User: One aspartate stands out in this site on a UrcA family protein from a Chloroflexota bacterium: it sits in a loop, while the rest of the site is helical. Here are the target and a 65-residue minibinder.

Target: MKRTTLTTLMTTLLALAAFASNSHRASADTGDYIDGMKPFAPVIERWAVDARDLTAAALAKPELACSDEMAEMALRGFSIADDLDGMVSGAPKLLVPRHLQVARELRVMASATELACLDAPGAASQTGDAYASFAGPMKQIRAYVSRAGRMIGR

Starting binder: MEKLIKYIKRFIILIRVIFALTNPEKAKDPRLKRIASRMSKEERKEFVSKYTINFLKEFIEFLFE

How do they meet?

Advisor: All structures and binding effects here are inferred by computation, not observed. That aspartate, the target's D119, pairs with R10 on the binder's first helix. The binder's second helix lies against the target's F78, E114 and L118, and its third against L115, Q126 and their neighbours.

User: What about the swap F47->W? The binder's F47, in helix 3, rests on the target's V108, S111, L115 and Q126.

Advisor: It is expected to hurt. Tryptophan keeps those contacts, adds A112 and hydrogen-bonds to the V108 backbone, but the binder's Y51 stops packing against Q126. The larger ring may crowd its neighbour.

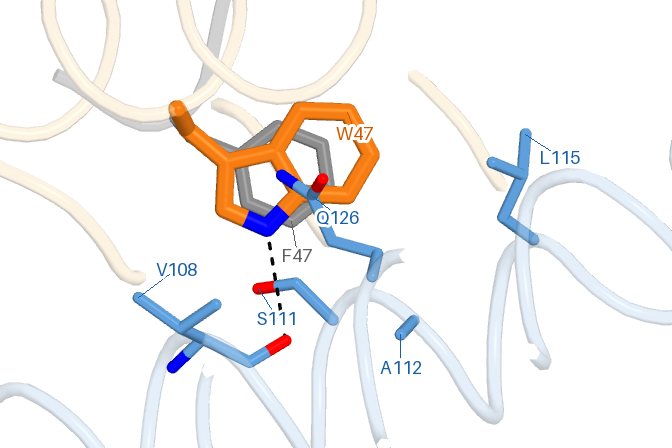
F47->W beside target V108, S111, L115 and Q126, with the old side chain gray, the new one orange and target residues blue. Throughout, dashed lines are the polar contacts of just the one model drawn; the description keeps to bonds found in a majority of the models.

User: And K50->R, in the same helix? The lysine forms a salt bridge with the target's E105.

Advisor: This variant is predicted to bind more tightly and becomes the incumbent, the best design so far. Arginine bridges both E105 and the target's D129, though the binder's N54 gives up its hydrogen bond to D129. The broad guanidinium group probably suits the gap between these acids.

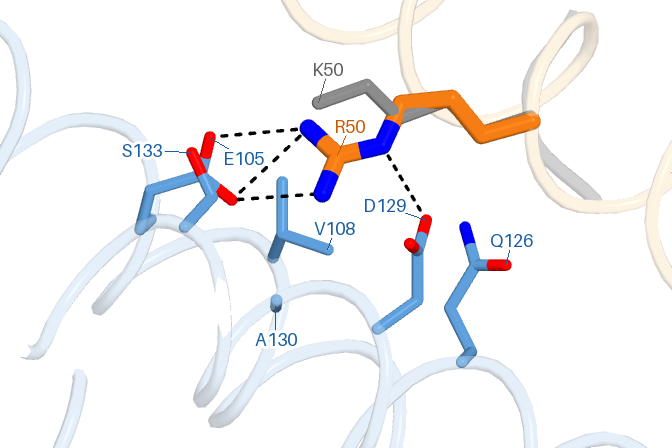
K50->R near target E105 and D129.

User: What does F47->M do to that incumbent, where the ring also touches the target's A112?

Advisor: It is expected to be a much weaker binder. Methionine holds S111 and L115 but loses V108, A112 and Q126. Taken with tryptophan, this suggests a space sized for a phenyl ring.

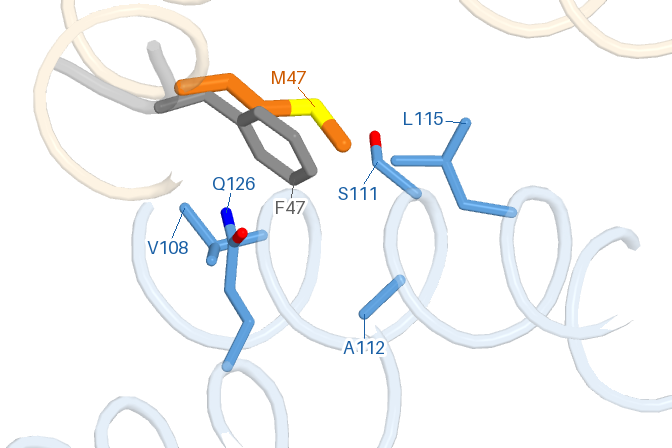
F47->M among target V108, S111, A112, L115 and Q126.

User: How about M39->L? This methionine, in the loop after the binder's helix 2, touches the target's S111.

Advisor: The swap is expected to help, and it joins the incumbent. Leucine leans on the target's R107 instead. A compact, branched side chain may settle better here, although the contacts alone don't explain the gain.

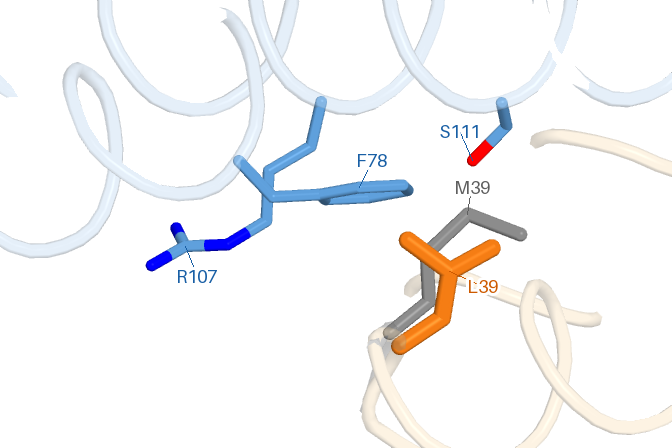
M39->L near target F78, R107 and S111.

User: And L39->Y, replacing that leucine against R107?

Advisor: The variant is predicted to bind far more weakly. Tyrosine hydrogen-bonds to the target's S111 and the backbone of R107 and V108, yet the binder's F47 loses A112. The ring may be too bulky here, whatever bonds it adds.

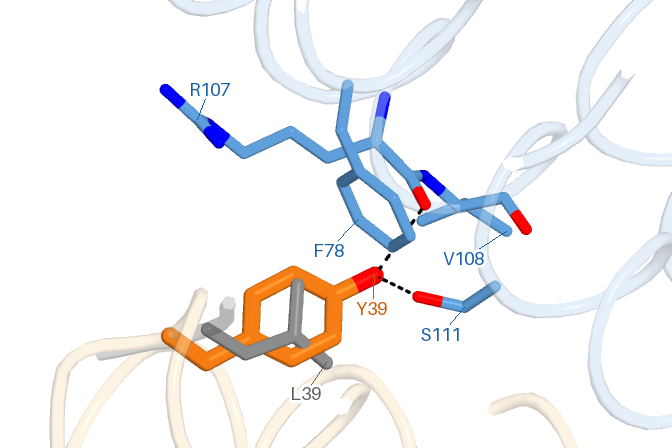
L39->Y beside target R107, V108 and S111.

User: What about I60->S in helix 3, where isoleucine has no lasting contact with the target?

Advisor: Predicted binding is about the same. Serine makes no lasting contact either, so the incumbent stays.

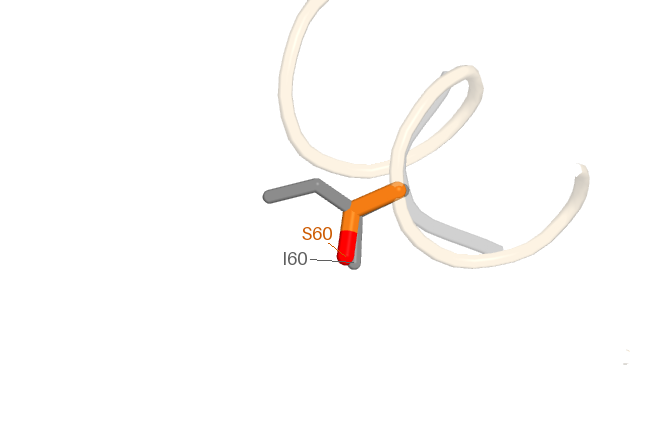
I60->S, with no target residue near enough to draw.

User: Suppose R10->T, E43->R and R50->Y come together. R10 touches the target's D119 and P121, E43 in helix 3 grazes R107, and R50 pairs with E105.

Advisor: The combination is expected to hurt badly. No reliable bound arrangement emerges, so new contacts can't be described. Removing arginines that pair with acids while placing one near the target's R107 could upset the charge match, but no single swap can be blamed.

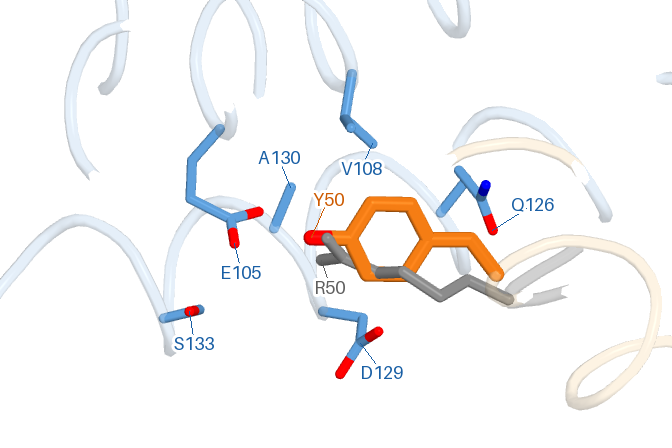
R50->Y near target E105 and D129, with the variant laid onto the earlier design's pose.

User: What about R34->H, R38->K and E46->D? In helix 2, R34 pairs with the target's E114 and R38 lies on F78. In helix 3, E46 pairs with R104 but sits near the like-charged E105.

Advisor: This is expected to be a stronger binder, and all three swaps enter the incumbent. H34 hydrogen-bonds to E114 and reaches F78, while K38 keeps F78 and gains a salt bridge with the target's D82. The shorter D46 leaves both R104 and E105, only brushing V108. Better packing or less repulsion could contribute, but the swaps' effects can't be separated.

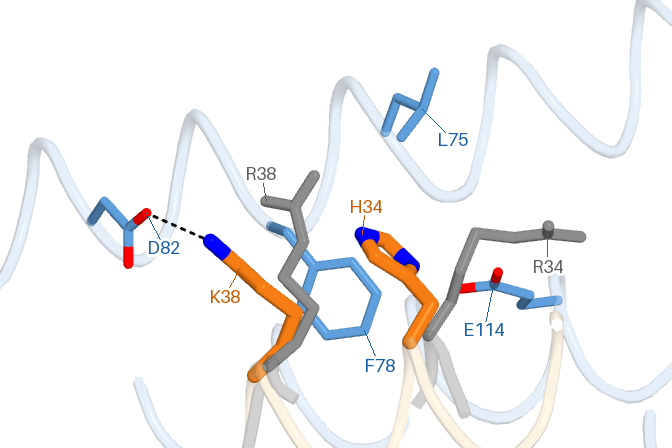
R38->K and R34->H near target F78, D82 and E114.

User: And K38->M, Y51->F and E58->Q? K38 has those F78 and D82 contacts. In helix 3, Y51 lies on the target's L115, G122 and Q126 and hydrogen-bonds to D119, while E58 hydrogen-bonds to S125.

Advisor: They are expected to make little difference, and are not kept. M38 retains F78 without the salt bridge, F51 retains the packing without the D119 hydrogen bond, and Q58 still bonds to S125. The lost polar links seem dispensable, unless opposing effects cancel.

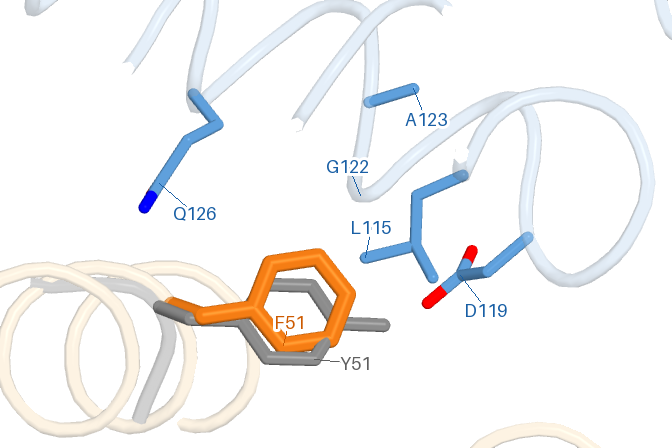
Y51->F among target L115, D119, G122 and Q126.

User: How do L32->V, R50->N and E58->A fare? L32 in helix 2 rests on the target's L118, R50 spans E105 and D129 while touching V108, and E58 bonds to S125.

Advisor: That variant is predicted to bind more weakly. V32 hardly reaches L118, A58 loses S125, and N50 trades its salt bridges for hydrogen bonds to Q126 and D129. Each side chain is shorter, and any of these losses might be responsible.

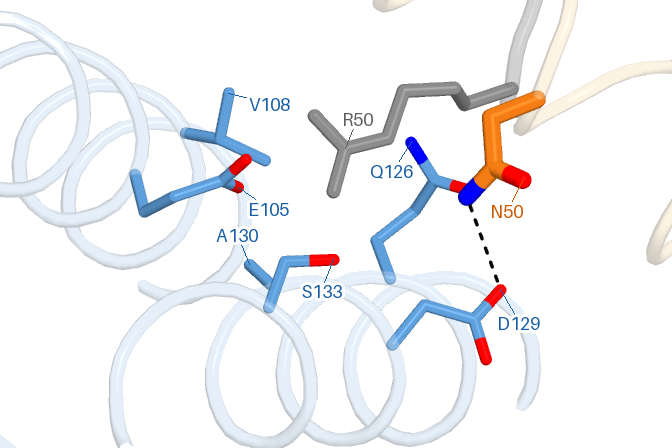
R50->N near target E105, Q126 and D129.

User: What of D29->E, in the loop before helix 2? The aspartate just skims the target's L118.

Advisor: Binding is expected to hold steady. Glutamate settles against L118 while the binder's R31 loses that contact, perhaps an even exchange.

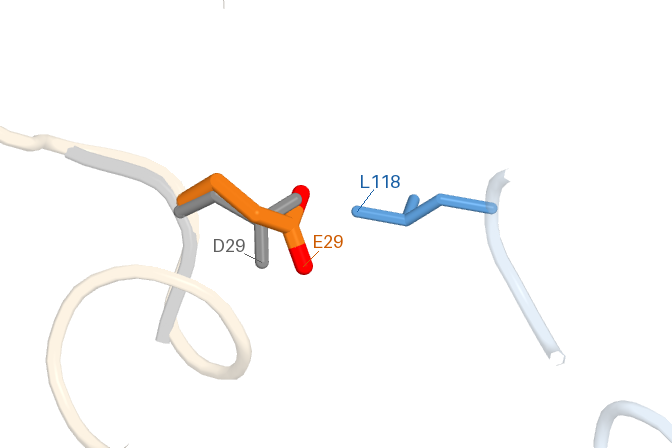
D29->E beside target L118.

User: And H34->Y? Histidine touches the target's F78 and hydrogen-bonds to E114.

Advisor: No real change is predicted. Tyrosine touches both residues without the hydrogen bond. The binder's K38 loses its bridge to D82 while R31 gains one to E114, which may compensate.

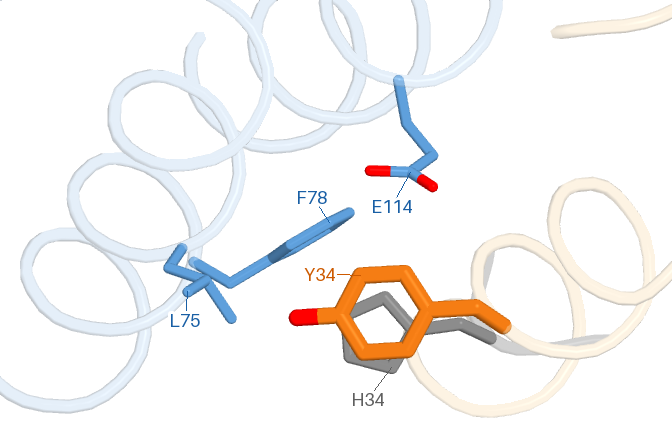
H34->Y near target L75, F78 and E114.

User: What happens with N54->K in helix 3, where asparagine hydrogen-bonds to the target's Q126?

Advisor: It is expected to bind about as well as the incumbent. Lysine lies on the target's S125 and pairs with D129, but the binder's F47 loses A112 and Q126, possibly offsetting the new salt bridge.

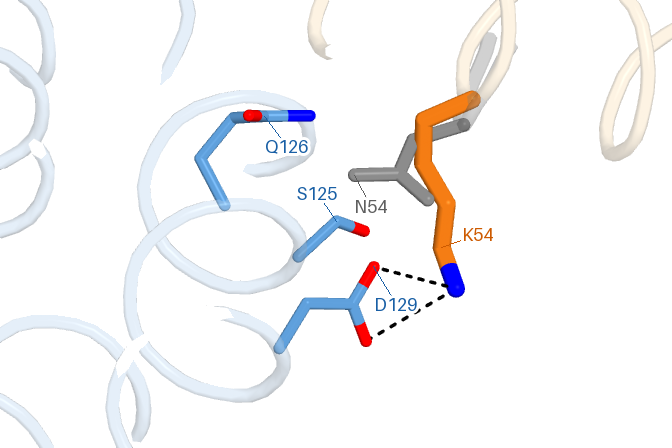
N54->K near target S125, Q126 and D129.

User: And R31->K in helix 2? The arginine lies along the target's E114, C117 and L118.

Advisor: The swap is expected to be neutral. Lysine keeps E114 and C117 but misses L118, which other binder residues already cover.

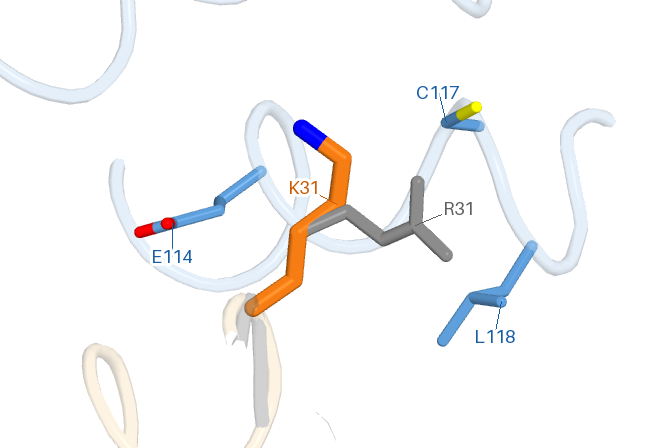
R31->K beside target E114, C117 and L118.

User: What about N54->R, again replacing the asparagine bonded to Q126?

Advisor: Predicted binding stays level. Like lysine, arginine reaches S125 and D129, and F47 loses the same contacts. The binder's R50 already pairs with D129, so another positive charge may add little.

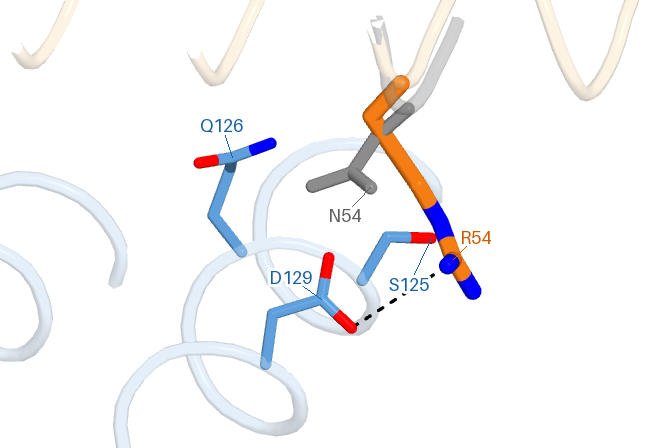
N54->R near target S125, Q126 and D129.

User: And R10->N, at the arginine that pairs with the target's D119 and rests on P121?

Advisor: A weaker binder is expected. Asparagine makes no sustained contact, and the binder's I13 shifts from L118 to D119. Arginine's reach and charge probably anchor helix 1 to the target's loop.

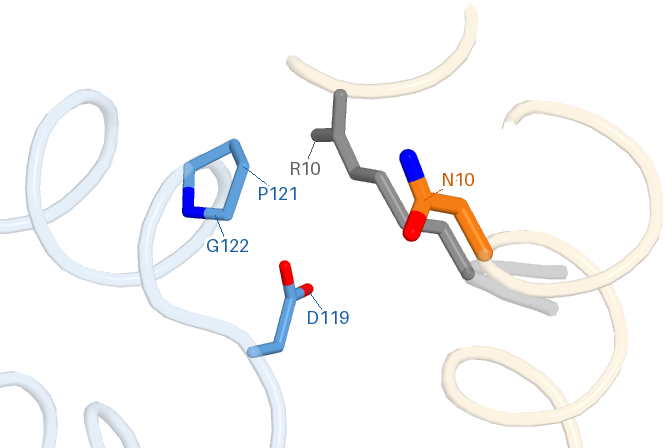
R10->N near target D119, P121 and G122.

User: How does H34->M compare, given histidine's contacts with F78 and E114?

Advisor: It is predicted to bind much like the incumbent. Methionine touches both and adds the target's L75, while the E114 hydrogen bond and the K38 bridge to D82 disappear. As with tyrosine, packing seems sufficient here.

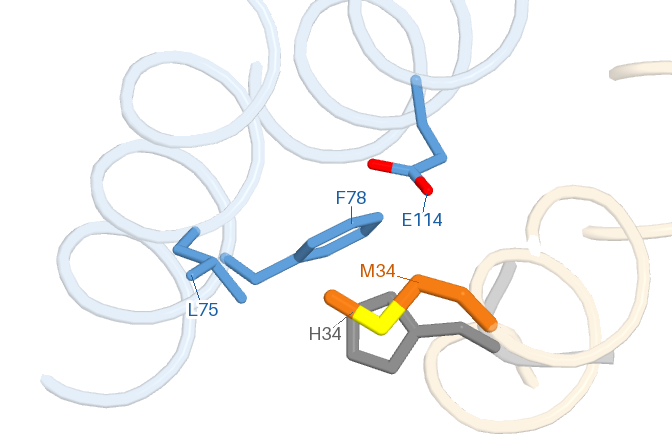
H34->M against target L75, F78 and E114.

User: And I13->V in helix 1, where isoleucine touches the target's L118?

Advisor: Little effect is expected. Valine still reaches L118, so the missing carbon appears unimportant, and the incumbent stands.

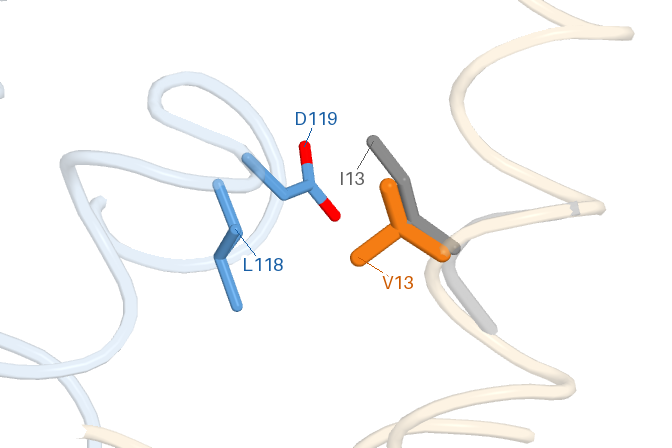
I13->V beside target L118 and D119.

User: Which design comes out best?

Advisor: The one carrying K50->R, M39->L, R34->H, R38->K and E46->D. It is predicted to bind far more tightly than the starting design, with a confidently modelled interface.

Final binder: MEKLIKYIKRFIILIRVIFALTNPEKAKDPRLKHIASKLSKEERKDFVSRYTINFLKEFIEFLFE

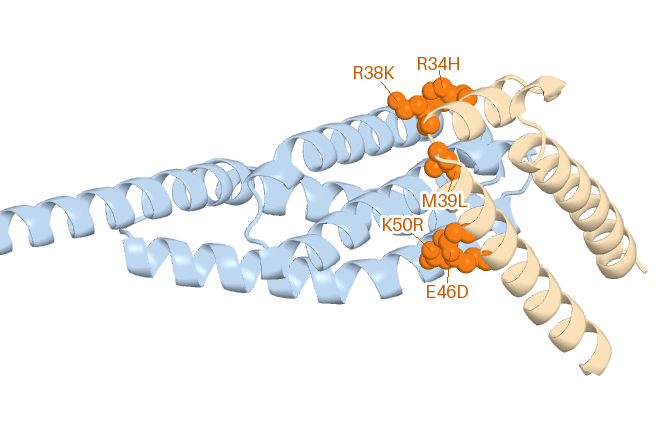
The whole final complex, target pale blue and binder pale orange, with side chains that differ from the start as orange spheres.

User: What does this target want from a binder?

Advisor: The predictions favor a close-fitting nonpolar centre with positive charges at its edges. On the binder, that means phenylalanine at 47 over the target's V108, A112 and L115, an aromatic ring at 51, and leucine at 39 against R107. I13, L32 and I35 cover the target's L115 and L118, though I35 is never varied. Arginine is favored at 10 for the target's D119, and at 50 for E105 and D129.

Binder position 34 accepts histidine, tyrosine or methionine against F78, and positions 13, 29, 31, 54 and 60 tolerate the swaps tried. The predictions argue against tryptophan or methionine at 47, tyrosine at 39, and a short, neutral residue at 10. Extra hydrogen bonds or salt bridges bring no predicted gain in the variants where the packing around the binder's 47 and 51 suffers.